# Minibinder mutations against a hemerythrin-like protein

The target was a hemerythrin-like domain-containing protein from Actinomycetota.

Target sequence: MSDLIHELESEHASLVDSFNKIKRLEINSDGAPVQLQSIKVALLAHLKKENETVYPKLREESFNNLQLQRILDLFARDIVRLATVFIQFLDRYSHGGSQSDYTRDINRLSMIMSAFARREEDIIFSAYKDFTIGRAA

Starting binder: SIDELMDKLEELYDEIMDLIENFDDDDDDKKKKILKKIKKFLKILVKLIEKIIKKKKFSKELYLYIAYAKDQLNFFRYFVKNN

Modelled complex:
């Protein structure tokens, strides 16, 4: 198993854990902005890393493979949607807000994040390993 | 055709995700609209699988596409169950 995929899977687990922890965050507390900013930095760094490593390699391998191109286009849109929803969430709560609204919104965002992470691991990381590990012979 | 069914699935996916991203807790009409689109998504996915089998168009990439669509359906159902 490549070190890159192991790192990305570890980052998924860490992000999912972080989203679960902030479900209990008191949104109007003095520490809330720092915790939200920490998750923002981690998520955006993770998305940047995979966009600069895994996805370019798969795009290269998708030459003359229209179905793989279609799958990659779907994931590209998924990444944009996740980032957009997350930034909108952060903008909404940057100065506090309703605790019940925050709890609802973070629970939904956590579901979206977890589904995205699982989908990437099952499809994208699996495909990436096929192209990189299968060539080790 | 297989491509036409895939285009329709992708259109429905975008429509459902737009509704989910803008969903209000007490909007029963929007929830009903999401459920109707999920049923249509499932119907088209079944048609796609049947057509792939009939035409014997098995490939790894088509398998991955089906896996993606099934995961999306599972997420849609999970969302509705928890909202």
């Amino acid at each position: 198993m490549s070190d890159l995929i192991h790192e990305l899977e570890s980052e998924h687990a860490s992000l999912v854990d972080s989203f679960n922890k902030i479900k209990r965050l008191e949104i109007n507390s003095d520490g809330a902005p720092v915790q939200l900013q920490s998750i923002k930095v981690a998520l955006l760094a993770h998305l940047k890393k995979e966009n600069e490593t895994v996805y370019p390699k798969l795009r290269e391998e998708s030459f003359n493979n229209l179905q793989l191109q279609r799958i990659l286009d779907l994931f590209a849109r998924d990444i944009v949607r996740l980032a957009t929803v997350f930034i909108q969430f952060l903008d909404r709560y940057s100065h506090g807000g309703s605790q019940s609204d925050y709890t609802r919104d973070i629970n939904r965002l956590s579901m979206i994040m977890s589904a995205f992470a699982r989908r990437e691991e099952d499809i994208i990381f699996s495909a990436y390993k096929d192209f990189t590990i299968g060539r080790a012979a | 055709s297989i491509d036409e069914l895939m285009d329709k699935l992708e259109e429905l996916y975008d429509e459902i995700m737009d509704l989910i991203e803008n969903f209000d807790d007490d909007d029963d009409d929007k929830k009903k609209k999401i459920l109707k689109k999920i049923k249509k998504f499932l119907k088209i996915l079944v048609k796609l699988i049947e057509k792939i089998i009939k035409k014997k168009k098995f490939s790894k990439e088509l398998y991955l596409y089906i896996a993606y669509a099934k995961d999306q359906l599972n997420f849609f159902r999970y969302f509705v169950k928890n909202n």

All structures and binding outcomes here were computed predictions, and none was measured.

## The loop and helix 3

The first candidate carried D25S. In the binder's loop, Asp25 had formed salt bridges with target Arg104 and Arg108. The candidate ranked about level with the starting design, which remained the reference. Ser25 made no lasting contact, but new backbone hydrogen bonds from binder Ile20 and Glu21 to target Arg108 may have compensated.

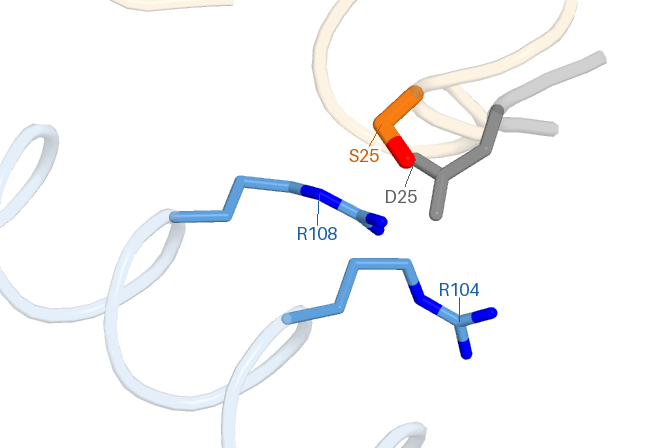
D25S near target Arg104 and Arg108, with the old side chain gray, the new one orange and target residues blue. In every panel, a dashed line is a polar contact in that particular model; the description keeps to bonds found in a majority of the models.

D71E lengthened a helix 3 aspartate that had paired with target Arg118 and Arg119. It scored above the reference and replaced it. Glu71 gave up those salt bridges but hydrogen-bonded to the backbone of target Arg119, while binder Ala67 settled against target Ile123. The extra reach probably improved the fit enough to offset the nearby negative charge of target Asp122.

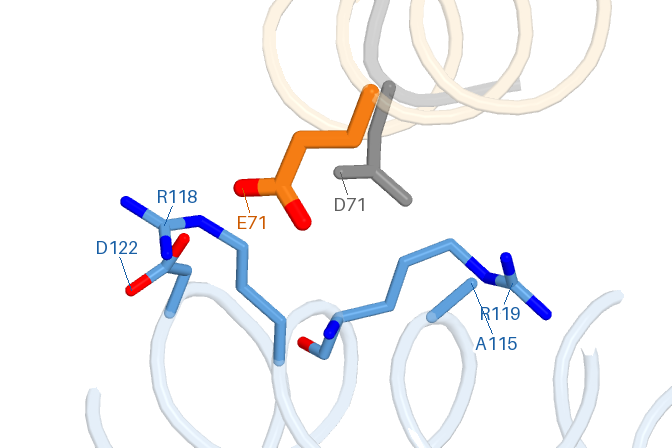
D71E with target Ala115, Arg118, Arg119 and Asp122.

## Around target Gln67 and Arg70

In M6F+Y65W+Y78S, the residues replaced were Met6 (against target Gln67 and Arg70), Tyr65 (against target Arg70 and Leu74) and Tyr78 (against target Met111). This candidate ranked far worse. Phe6 kept the same partners, Trp65 lay on target Ile71 and Leu74, and Ser78 only grazed target Met111. Added bulk at one end and lost packing at the other could each have contributed.

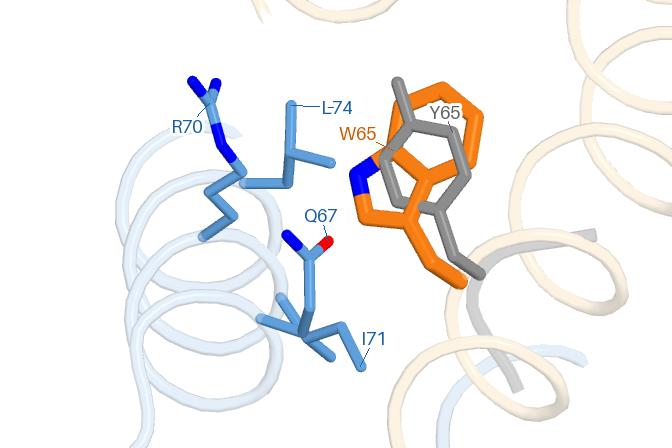
Y65W with target Gln67, Arg70, Ile71 and Leu74.

M6Q changed the helix 1 methionine that rested on target Gln67 and Arg70. Superior by the score, it became the reference. Gln6 still lay against Arg70 and now hydrogen-bonded to Gln67, and binder Asp3 gained a salt bridge to target Arg70. An amide seemed to suit this polar patch better than a nonpolar side chain.

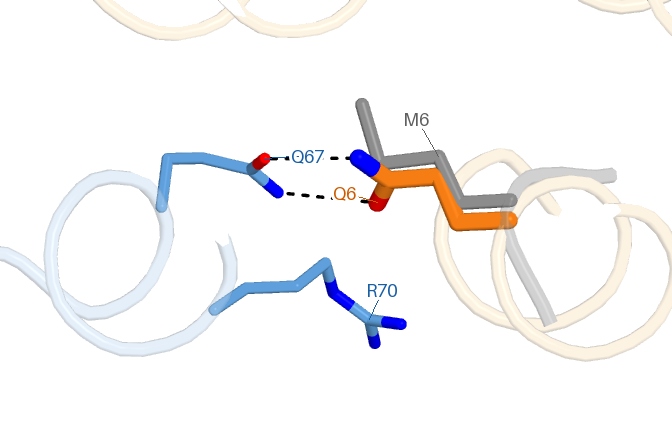
M6Q with target Gln67 and Arg70.

Y65H+Q72N+N74K altered helix 3, where Tyr65 had covered target Arg70, Ile71 and Leu74, Gln72 had hydrogen-bonded to target Arg119, and Asn74 had no regular partner. The candidate ranked better, and all three mutations were carried forward. His65 made hydrogen bonds to the side chain and backbone of target Gln67, Asn72 kept the bond to target Arg119, and Lys74 stayed free. Binder Tyr13 also reached target Arg119, and binder Ile20 met target Ile112. The histidine's bonds were a plausible cause, though no mutation was tested alone.

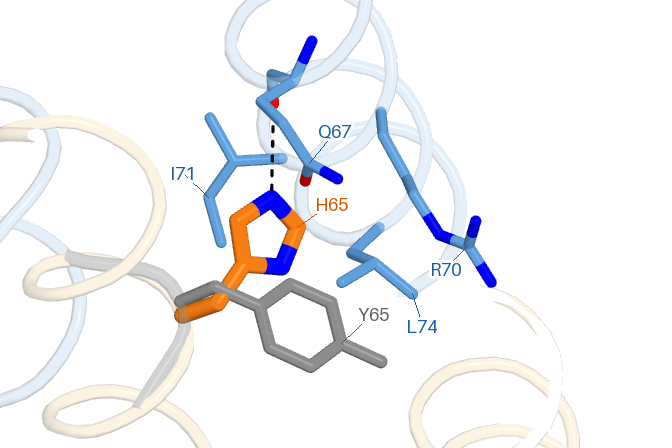
Y65H with target Gln67, Arg70, Ile71 and Leu74.

## Around target Met111 and Ile112

I20V+L62I+N82S replaced residues that had touched target Ile112, Gln67 and Met111, respectively. It scored below the reference. Ile62 and Ser82 kept their partners, but Val20 shifted to target Arg108, and binder Phe23 lost contact with target Val85 and the Arg104 backbone. The packing near the loop may have loosened.

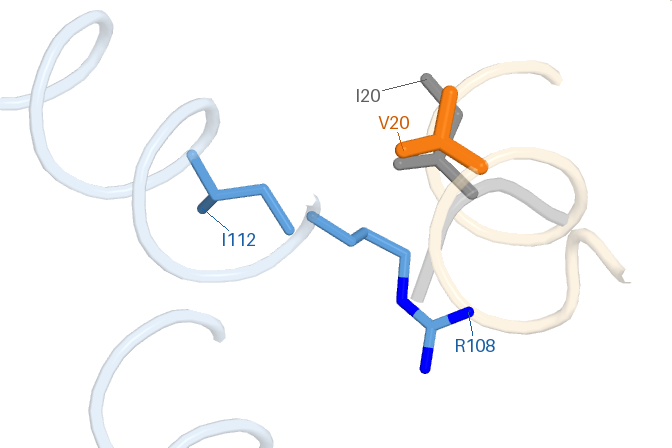
I20V with target Arg108 and Ile112.

Next came D3N+K60T+F75Y. Binder Asp3 and Lys60 had formed salt bridges with target Arg70 and Asp130, and binder Phe75 had covered target Met111, Ile112 and Ala115. The result was far inferior by the score. Both salt bridges disappeared, and Tyr75 no longer reached Ile112. The lost charges, a hydroxyl on a nonpolar patch, or both could have been responsible.

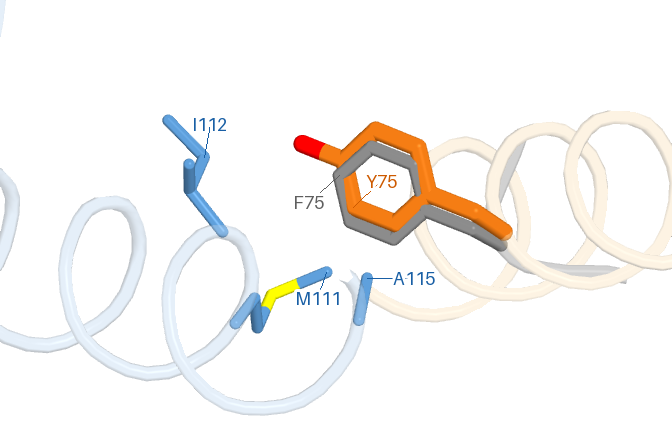
F75Y with target Met111, Ile112 and Ala115.

E21A+F23K+F75Q removed Glu21's salt bridge to target Arg81 and two binder aromatic rings. Phe23 had nestled among target Val85, Asp105, Arg108, Leu109 and Ile112, and Phe75 had lain on the Met111 patch. The candidate ranked far worse, and its placement on the target was too uncertain to read contacts. Swapping both rings for polar groups probably stripped away much of the hydrophobic contact.

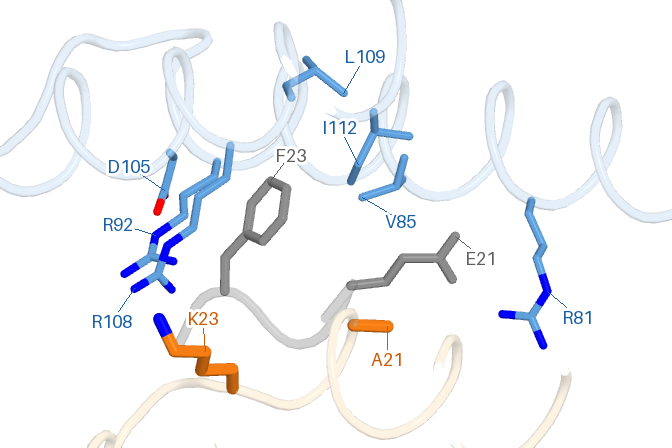
F23K and E21A laid onto the reference pose, with target Arg81, Val85, Arg92, Asp105, Arg108, Leu109 and Ile112.

I20V, on its own, shortened the helix 1 side chain that met target Ile112. This ranked worse than the reference. Val20 only brushed target Arg108 and Ile112, and binder Phe23 again lost its contacts with target Val85 and Arg104. Isoleucine's extra carbon apparently helped seat this region, and its loss might also have explained the earlier valine-containing candidate.

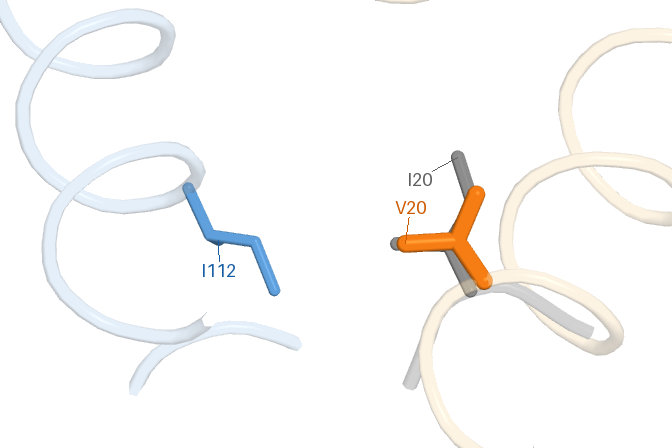
I20V with target Ile112.

## Along helices 1 and 3

E10R+L64A+F79W changed Glu10, which had paired with target Arg70 and touched target Leu74, along with Leu64 and Phe79, which had rested on target Ile123 and Arg108. The score put it below the reference. Arg10 lost the salt bridge and sat close to target Arg77, while Ala64 and Trp79 moved to target Ile71 and Met111. Charge repulsion was one likely cost, but it was not isolated.

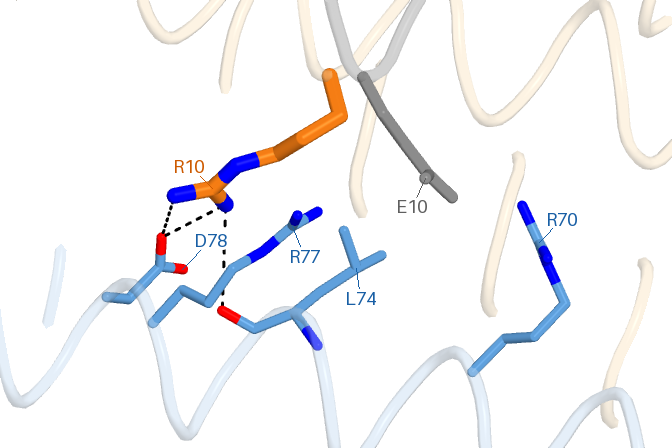
E10R with target Arg70, Leu74, Arg77 and Asp78.

A69V enlarged a helix 3 residue that had no persistent target contact. It proved inferior by the score. Val69 made no such contact either, yet binder His65 lost its hydrogen bonds to target Gln67. The branched side chain, less suited to a helix than alanine, may have disturbed the binder's own packing.

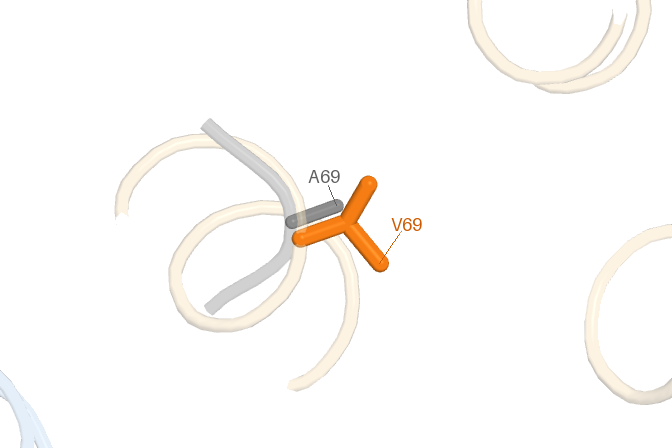
A69V, with no target residue close enough to be drawn.

In F23H+L64F+F75L, the original Phe23 had sat between target Val85 and Ile112, Leu64 on target Ile123, and Phe75 on the target's Met111 patch. The candidate scored far below the reference. His23 left its site for a hydrogen bond with target Arg92, Phe64 touched target Ile123 and Ala127, and Leu75 fell short of target Ile112. Losing both phenylalanines' hold on Ile112 probably outweighed the new contacts.

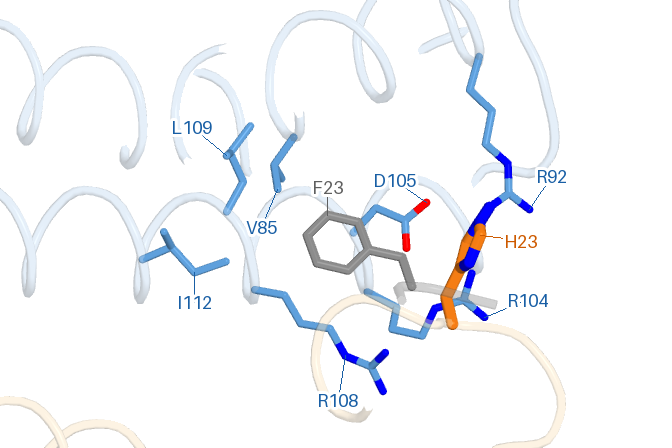
F23H with target Val85, Arg92, Arg104, Asp105, Arg108, Leu109 and Ile112.

M17Q+L64T+A67V replaced Met17, which had lain along target Arg81, and Leu64 and Ala67, which both met target Ile123. It ranked far worse, with no reliable pose predicted. Two branched residues close together in helix 3 may have spoiled the fit against Ile123, although the mutations' shares could not be separated.

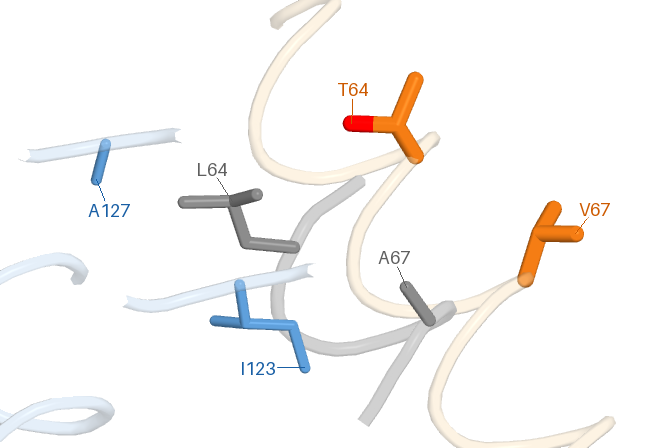
L64T and A67V laid onto the reference pose, with target Ile123 and Ala127.

E10Q+E71D+F79S involved Glu10's salt bridge to target Arg70, Glu71's hydrogen bond to the target Arg119 backbone, and Phe79's contact with target Arg108. By the score this candidate was far inferior, and its binding position was left unresolved. Undoing the earlier D71E gain while removing a charge and a ring probably compounded several losses.

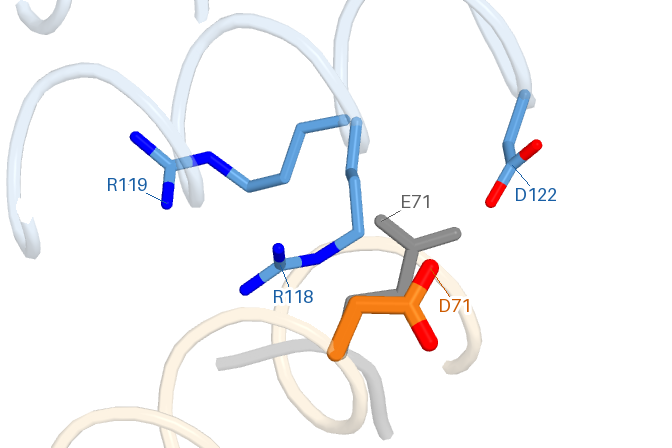
E71D laid onto the reference pose, with target Arg118, Arg119 and Asp122.

## Beside target Arg104 and Arg81

D25P replaced the loop aspartate that paired with target Arg104. It ranked worse. Pro25 merely leaned on Arg104, while binder Ile20 and Phe23 lost contact with target Ile112 and Val85, respectively. Since serine had been tolerated here in the starting design, proline's rigid backbone was a likelier cause than the missing charge alone.

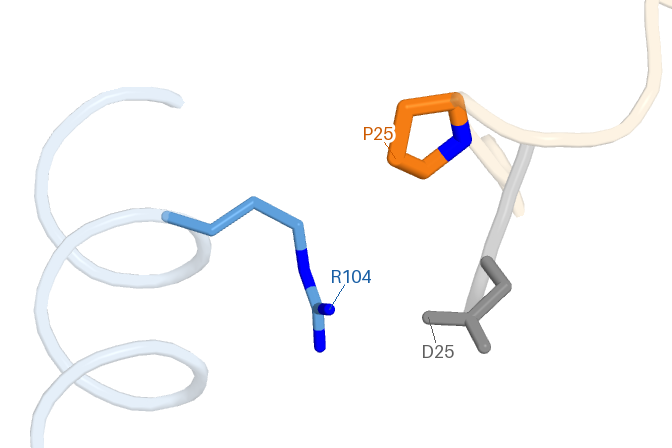
D25P with target Arg104, the old binder laid onto the new pose.

M17Q changed only the helix 1 methionine lying along target Arg81. The candidate scored below the reference. Gln17 still touched Arg81, but binder Tyr13 lost its hydrogen bond to target Arg119, and binder Ile20 left target Ile112. Methionine's nonpolar chain may have been better at holding its neighbors in place.

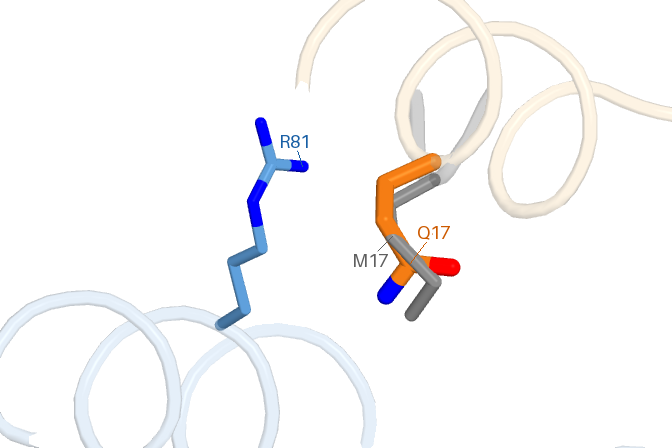
M17Q with target Arg81.

## The whole interface

The best design combined M6Q+Y65H+D71E+Q72N+N74K. It ranked far better than the start, and its interface was predicted with confidence.

Final binder: SIDELQDKLEELYDEIMDLIENFDDDDDDKKKKILKKIKKFLKILVKLIEKIIKKKKFSKELYLHIAYAKENLKFFRYFVKNN

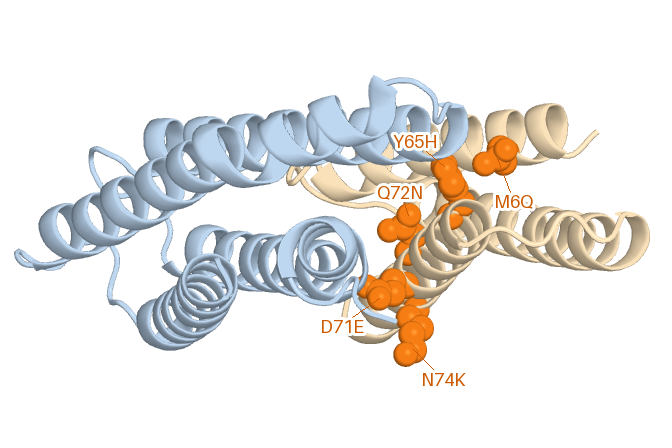
The final complex, with the target pale blue, the binder pale orange and side chains that differ from the start as orange spheres.

The predictions favored an acidic helix 1 facing the target's arginines: binder Asp3, Asp7 and Glu10 at Arg70, and Asp14, Asp18 and Glu21 at Arg81. On helix 3, they favored the longer Glu71 beside target Arg119, where binder Tyr13 and Tyr68 also sat, both hydrogen-bonded to target Asp78. Near target Gln67, they preferred hydrogen-bonding side chains, namely binder Gln6 and probably His65.

Elsewhere the models favored closely fitted nonpolar groups: binder Ile20, Phe23 and Phe75 around target Ile112, Met17 along target Arg81, and Leu64 and Ala67 at target Ile123. The evidence for positions 23, 64, 67 and 75 came only from combined mutations, as did the case against a positive charge at position 10. Single mutations argued for avoiding valine at binder positions 20 and 69, glutamine at 17 and proline at 25.